Biochemist: What surface of the target does this binder cover?

Structural biologist: A mostly helical patch on a plant peptidylprolyl isomerase, where aliphatic and aromatic side chains lie among charged ones. The binder is an antibody Fv. Every structure and outcome we discuss is computed, and none is measured.

Biochemist: Here is the target sequence: MGTPEKIEAAGKKKEDGNALFKAGKYARAAKRYEKAVKYIEYDSSFGEEEKKQAKALKVACNLNDAACKLKLKEYKQAEKLCTKVLELESRNVKALYRRAQAYIQLADLDLAEFDI

And the starting Fv, numbered sequentially along each chain: VH: EVQLVESGGGLVQPGGSLRLSCAASGFTGDILFTHWVRQAPGKGLEWVAVVLLQVLSKNYADSVKGRFTISADTSKNTAYLQMNSLRAEDTAVYYCSRDVLSRRRVRDYWGQGTLVTVSS VL: DIQMTQSPSSLSASVGDRVTITCRASQDDFSNLAWYQQKPGKAPKLLIYSDDKLQSGVPSRFSGSRSGTDFTLTISSLQPEDFATYYCQQFDIELLTATFGQGTKVEIK

Modelled complex:
């Protein structure tokens, strides 16, 4: 599969994930976003415009996957996905916000302490 | 610490326009959501609009879409609400509020409010 | 559009009473719920964020909980300074939308 076909396939899988997310099918949506990223995860041979397109798709898919993980209460996975986005865009506000939400939940689980 | 000061409220006739400002001070390096929230006399809180200052993404409540525009000048740490085609039901105290995102916490700040009166 | 239905609209209670305020979201979206306290003539003050996290400086008698689309603010032992109006607020980062409940006025008997 060539580079243009990989990017097109990733885009179509992202669209599939978006439809499932809108339908409230978060586990299935997550798998579509993860498959989308797989088509484009190895981009060293991509041209510069294709690298930009792949980066945009990775950011969008990992953000949407993190949203799915938060809905599913999979906070460790949500944190990892947000961190991947921040490696690509260090000031991405949605990633920072969602990672903070995941950290808050993870801190509660680690400390096993809650309000009185 | 972020301090927020709203300004630009006043008396205006129906169909008129006002521009509200929300000036912030006292922080660096944080991720910011700026909201406008209004409260009509004797009524509850109503969310109006938000802007994400890093990417200038914005959204509005349905009751103000097409009439109000939120914007920001990140160099001045100031957000604005341009209010056009004002109606009597827009009469309220307008608050700005900011969510300041640092590492693993969210801090929430509110200004004092500015009164907008839309009356003949 | 997510609607927040807050109940009751008002209540009267005595100092020391346990007070419970409920918000219900119209649908289960990616969102976080906050609780605010507002006293007359003042800006709202954040009490609870992320459904059940106590804001710094807020007394531990305040707590939040979530069950599905039902959210609860509890004041375990009402104090004189807790006379106020309380609002739930949902914020959805995906849609960039927020919605307040109608408010609950807590009056001291």
């Amino acid at each position: 599969m060539g580079t243009p076909e990989k990017i097109e396939a990733a885009g179509k899988k992202k669209e599939d994930g978006n439809a499932l997310f809108k339908a409230g099918k978060y586990a299935r949506a997550a798998k579509r976003y993860e498959k989308a990223v797989k088509y484009i995860e190895y981009d060293s041979s991509f041209g510069e415009e294709e690298k930009k397109q792949a980066k945009a798709l990775k950011v969008a898919c990992n953000l949407n996957d993190a949203a799915c993980k938060l809905k599913l209460k999979e906070y460790k996975q949500a944190e990892k996905l947000c961190t991947k986005v921040l490696e690509l865009e260090s000031r991405n506000v949605k990633a920072l916000y969602r990672r903070a939400q995941a950290y808050i939940q993870l801190a509660d689980l680690d400390l096993a302490e809650f309000d009185i | 610490e972020v301090q927020l000061v709203e300004s630009g409220g006043g008396l205006v006739q129906p169909g008129g326009s006002l521009r509200l400002s929300c000036a912030a001070s006292g922080f660096t390096g944080d991720i910011l959501f700026t909201h406008w929230v209004r409260q009509a006399p004797g009524k509850g809180l109503e969310w109006v609009a938000v802007v994400l200052l890093q990417v200038l993404s914005k959204n509005y409540a349905d009751s103000v879409k097409g009439r109000f525009t939120i914007s920001a000048d990140t160099s001045k740490n100031t957000a604005y609400l341009q209010m056009n085609s004002l109606r009597a039901e827009d009469t309220a105290v307008y608050y700005c509020s900011r969510d300041v995102l640092s590492r693993r916490r969210v801090r929430d700040y509110w200004g004092q409010g500015t009164l907008v009166t839309v009356s003949s | 559009d997510i609607q927040m239905t807050q109940s009751p609209s008002s209540l009267s209670a005595s100092v020391g009473d346990r007070v419970t305020i409920t918000c219900r979201a119209s649908q289960d979206d990616f969102s976080n719920l906050a609780w605010y306290q507002q006293k007359p003539g003042k800006a709202p003050k954040l009490l609870i964020y992320s459904d059940d996290k106590l804001q710094s400086g807020v007394p531990s008698r305040f707590s939040g909980s979530r069950s599905g689309t039902d959210f609860t603010l509890t004041i375990s032992s009402l104090q004189p300074e807790d006379f106020a109006t309380y609002y739930c607020q949902q914020f959805d980062i995906e849609l960039l939308t927020a919605t307040f409940g109608q408010g609950t006025k807590v009056e001291i008997k």

In the first round, are heavy-chain I31Y and L52K neutral as far as binding goes?

Structural biologist: No, they're predicted to be detrimental. Heavy-chain I31, in CDR-H1, rests against target L96, and L52, in CDR-H2, against target V93. The variant can't be placed reliably, so I can only infer that a charged lysine or bulky tyrosine suits that greasy spot poorly. The start remains the running best.

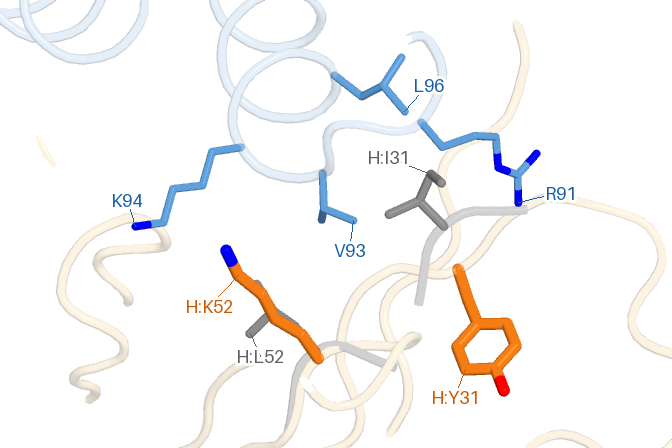
Heavy-chain L52K and I31Y overlaid on the earlier pose near target V93 and L96, with old side chains gray, new ones orange and target residues blue. Each close-up shows one of several predicted models, with close polar atoms joined by dashes; the text follows the consensus of the predictions, so the two can differ.

Biochemist: What's the likely effect of heavy-chain R104S with light-chain F30S and N32E?

Structural biologist: Likely a loss in binding, so they're dropped. In CDR-L1, F30 lies against target L70, K71 and R98, and N32 hydrogen-bonds to target Q101. Heavy-chain R104, in CDR-H3, only grazes target Y103 and I104. No dependable pose emerges afterward. Losing the ring may cost packing, but no edit is tested separately.

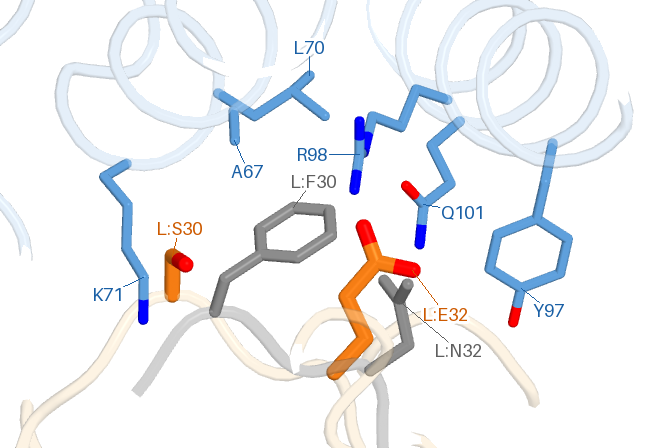
Light-chain F30S and N32E overlaid on the earlier pose, near target L70, K71, R98 and Q101.

Biochemist: Would light-chain S50R and I93L make the binder better?

Structural biologist: Probably not; it looks worse in the prediction, and we keep the start. S50, in CDR-L2, brushes target I104 and Q105, while I93, in CDR-L3, sits against target Y97. The new arrangement is uncertain. Arginine might crowd its site, or leucine's different branching might fit the ring less well.

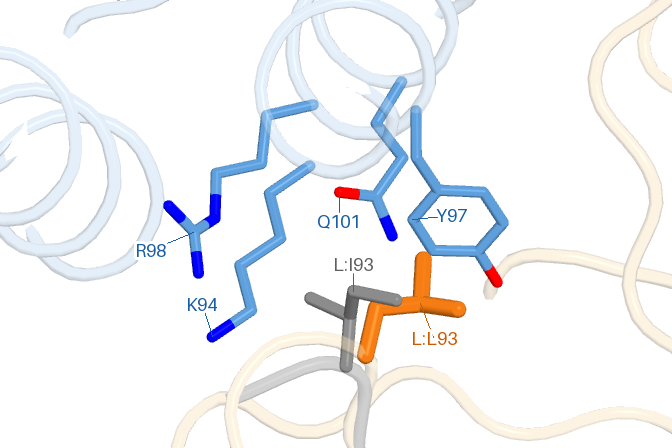
Light-chain I93L overlaid on the earlier pose, near target K94, Y97 and R98.

Biochemist: Is the variant with light-chain E94D and T97R worse at binding than the running best?

Structural biologist: No, it's predicted to be better, and both CDR-L3 edits carry forward. Light-chain E94 touches target A67 and forms a salt bridge with R98. Aspartate keeps that bridge and trades A67 for packing and a salt bridge with target K94. The shorter acid seems well placed for both basic residues. Light-chain position 97 makes no lasting contact either way, though I can't exclude a contribution.

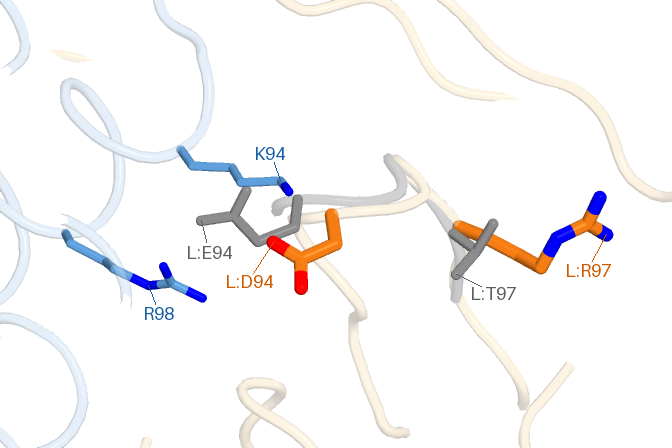
Light-chain E94D and T97R with target K94 and R98, the old binder overlaid on the new pose.

Biochemist: Does it become a worse binder after heavy-chain L52F, V55N and L101F?

Structural biologist: No, it's expected to bind better and becomes the running best. Heavy-chain F52 reaches target L96 as well as V93. Nearby, N55 keeps valine's contact with target R91 and adds a hydrogen bond to that loop residue's backbone. In CDR-H3, F101 retains target Y97 and adds A100. Heavy-chain F33 also settles against target V93. Larger rings plausibly cover the nonpolar surface more fully, but the credit belongs to the set.

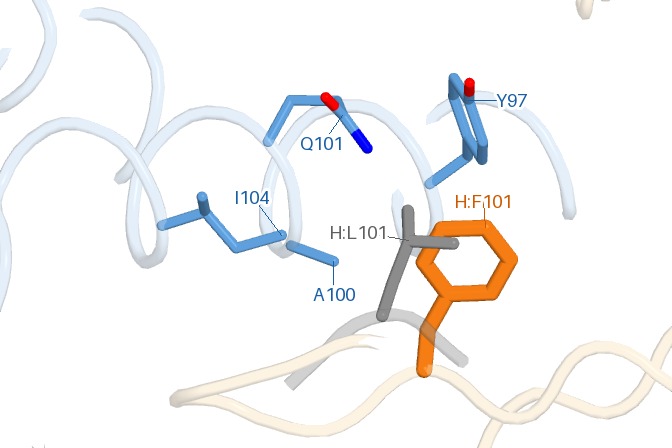
Heavy-chain L101F beside target Y97, A100, Q101 and I104.

Biochemist: Is heavy-chain V106L a neutral change for binding?

Structural biologist: No, it's computed to be beneficial, and it stays. This CDR-H3 residue only skims target I104 before and after, and light-chain N32 loses its hydrogen bond to target Q101. The contacts don't explain the gain.

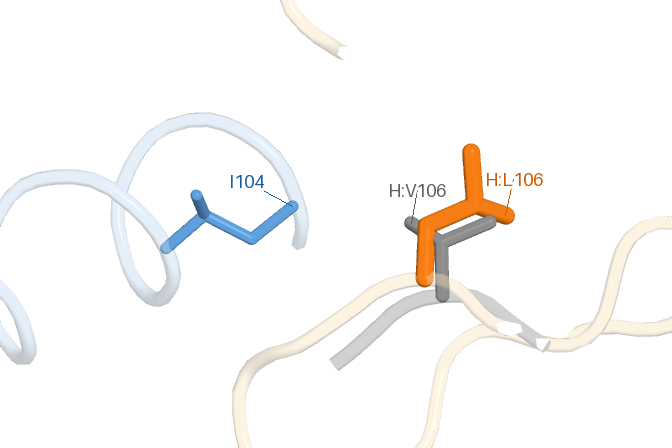
Heavy-chain V106L near target I104.

Biochemist: What's the likely effect of light-chain D28N and F30L?

Structural biologist: Likely no real change in predicted binding, so neither is kept. In CDR-L1, D28's salt bridge to target K71 and F30's packing against target L70 give way to glancing contacts. Target Q101 also swaps its hydrogen-bond partner from light-chain S50 to N32. This edge of the interface appears fairly tolerant.

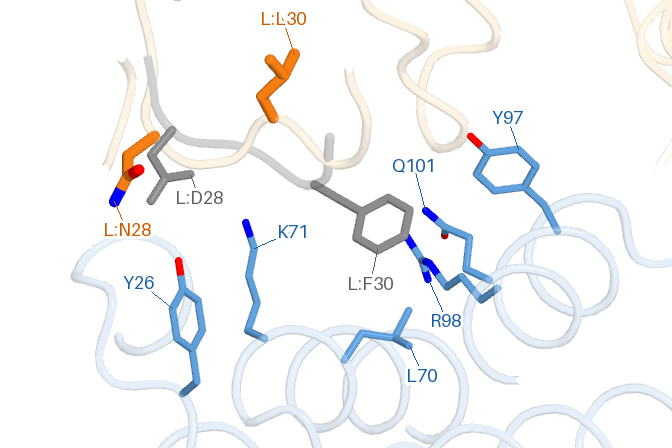
Light-chain F30L and D28N near target Y26, L70 and K71.

Biochemist: Would heavy-chain I31T and R104T make the binder better?

Structural biologist: Probably not; modelled binding looks unchanged, and the running best stands. Heavy-chain T31 lets go of target L96. Heavy-chain R104 by now lies along target Y103 and A107 and pairs with D110, whereas threonine keeps only A107. Those lost contacts seem dispensable here, salt bridge included.

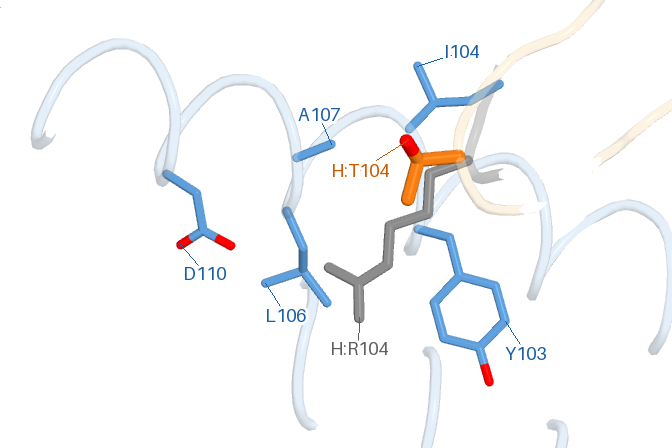
Heavy-chain R104T near target Y103, A107 and D110.

Biochemist: Is the variant with heavy-chain N55D and R105K plus light-chain D94Y worse than the running best?

Structural biologist: Yes, it's predicted to be far worse, and it's discarded. Beforehand, heavy-chain N55 bonds to the backbone of target R91, heavy-chain R105 hardly reaches target I104, and light-chain D94 pairs with target K94 and R98. There's no trustworthy pose afterward. Tyrosine removes a complementary charge, and aspartate lacks asparagine's hydrogen-bond donor, so either could contribute.

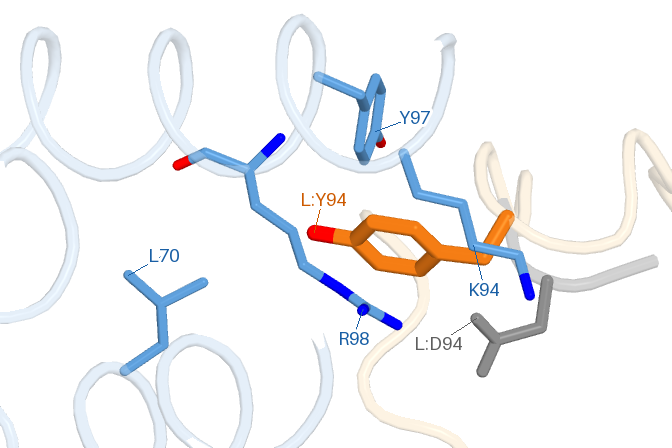
Light-chain D94Y overlaid on the earlier pose, near target K94, Y97 and R98.

Biochemist: Is it a worse binder after heavy-chain R104H with light-chain S50H and F91N?

Structural biologist: Yes, it's expected to bind worse, so none carries forward. Heavy-chain H104 keeps target A107 but loses Y103 and D110. Light-chain H50 hydrogen-bonds to target Y97 and leans on Q101, serine's former partner. In CDR-L3, N91 gives up phenylalanine's packing against target Y97. Light-chain Y49, K53 and I93 lose packing too, while D28 and N32 gain hydrogen bonds. I suspect the new polar contacts can't replace the lost packing.

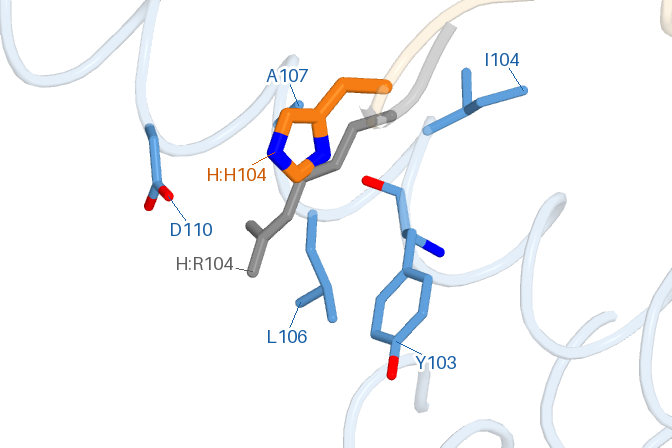
Heavy-chain R104H near target Y103, A107 and D110.

Biochemist: Are heavy-chain L56G and light-chain S31N neutral for binding?

Structural biologist: No, they're predicted to be beneficial, and both join the running best. Neither site, in CDR-H2 and CDR-L1 respectively, holds a stable contact before or after. Heavy-chain F101 shifts from target Y97 to Y103, and heavy-chain I31 leaves target L96. Altered loop shape is possible, but the contacts give no clear reason.

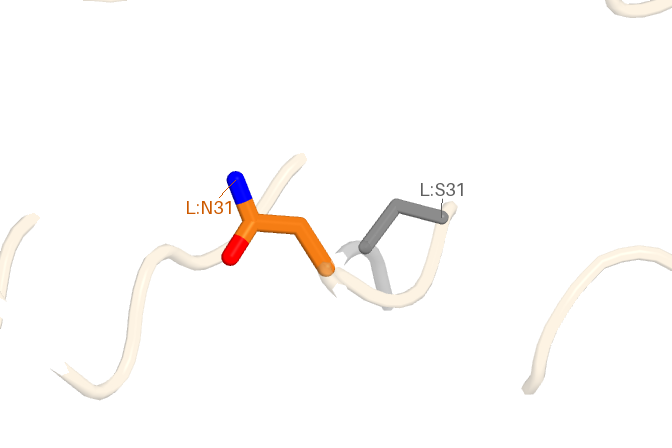
Light-chain S31N, with no target residue close enough to show.

Biochemist: What's the likely effect of light-chain D94T?

Structural biologist: Likely a loss in computed binding, so aspartate stays. Threonine hydrogen-bonds to target R98, but the salt bridges to K94 and R98 disappear. Heavy-chain I31 and F101 return to their earlier partners, and light-chain N32 loses a hydrogen bond to target Y97. Because the edit comes alone, this round is the clearest suggestion that negative charge matters here.

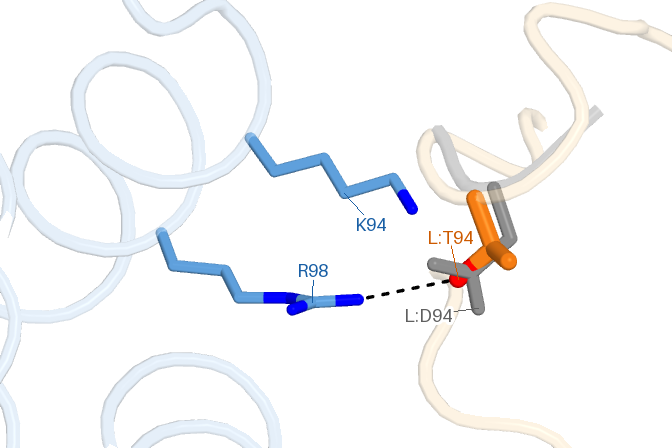
Light-chain D94T beside target K94 and R98.

Biochemist: Would heavy-chain F52M and light-chain S50D improve the binder?

Structural biologist: Probably not; the prediction looks far worse, and both are dropped. Heavy-chain M52 holds target V93 but loses L96. Light-chain position 50 goes from grazing target I104 to grazing Q101. Elsewhere, heavy-chain R104 leaves target Y103, light-chain F91 leaves target Y97, and light-chain K53 loses its hydrogen bond to target Q105. Either the missing ring or an acid without a charged partner might unsettle the interface.

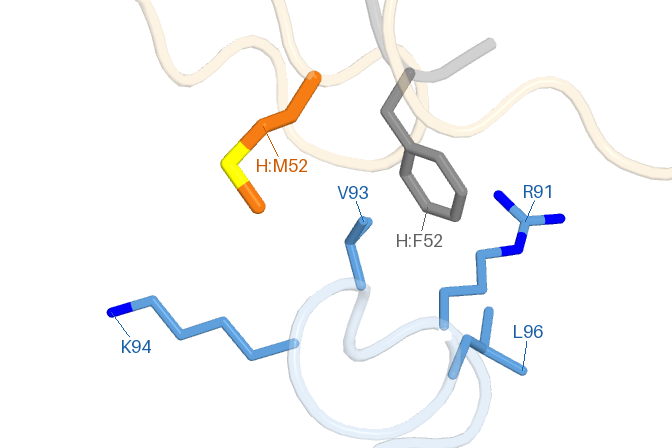
Heavy-chain F52M near target V93 and L96.

Biochemist: Is the heavy-chain L53P variant worse at binding than the running best?

Structural biologist: No, they're predicted to be comparable, and leucine stays. Neither residue at this CDR-H2 position engages the target consistently, which may explain the tolerance.

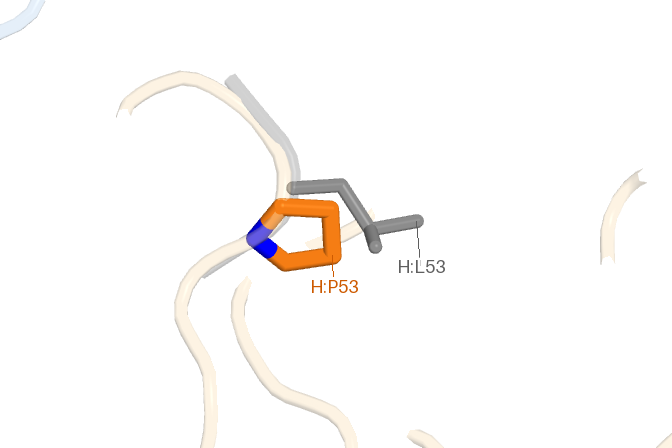
Heavy-chain L53P, with no target residue near enough to draw.

Biochemist: Which design is best overall?

Structural biologist: The one with heavy-chain L52F, V55N, L56G, L101F and V106L, and light-chain S31N, E94D and T97R. It's predicted to bind far better than the start, with moderate confidence in the modelled interface.

Its sequence is: VH: EVQLVESGGGLVQPGGSLRLSCAASGFTGDILFTHWVRQAPGKGLEWVAVVFLQNGSKNYADSVKGRFTISADTSKNTAYLQMNSLRAEDTAVYYCSRDVFSRRRLRDYWGQGTLVTVSS VL: DIQMTQSPSSLSASVGDRVTITCRASQDDFNNLAWYQQKPGKAPKLLIYSDDKLQSGVPSRFSGSRSGTDFTLTISSLQPEDFATYYCQQFDIDLLRATFGQGTKVEIK

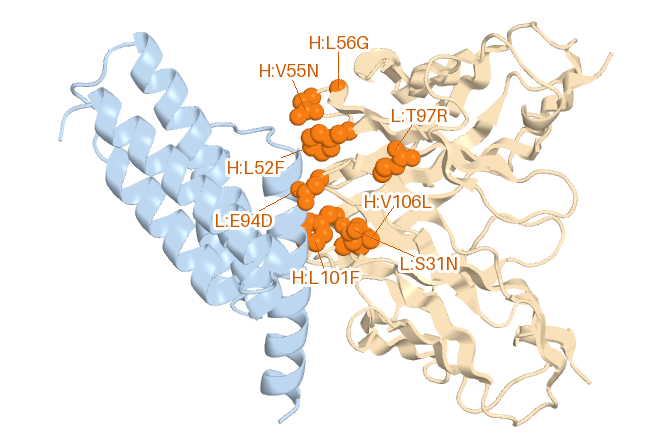
The whole final complex, with the target pale blue, the binder pale orange and side chains that differ from the start as orange spheres.

Biochemist: So what does this target want from a binder?

Structural biologist: The predictions favor a short acid at light-chain 94, facing target K94 and R98, and aromatic rings along the nonpolar helical surface. Heavy-chain F33 and F52 cover target V93, L96 and Y97, heavy-chain F101 covers target A100, Y103 and I104, and light-chain F91 meets target Y97, as does the aliphatic light-chain I93. Polar partners surround these: heavy-chain N55 for the backbone of target R91, light-chain N32 for target Y97 and Q101, and light-chain K53 for target Q105 and D108.

They argue most directly against removing the acid at light-chain 94. They also disfavor lysine or methionine at heavy-chain 52, small polar replacements for light-chain F30 or F91, and larger or charged replacements for light-chain S50, although those warnings all come from combined edits.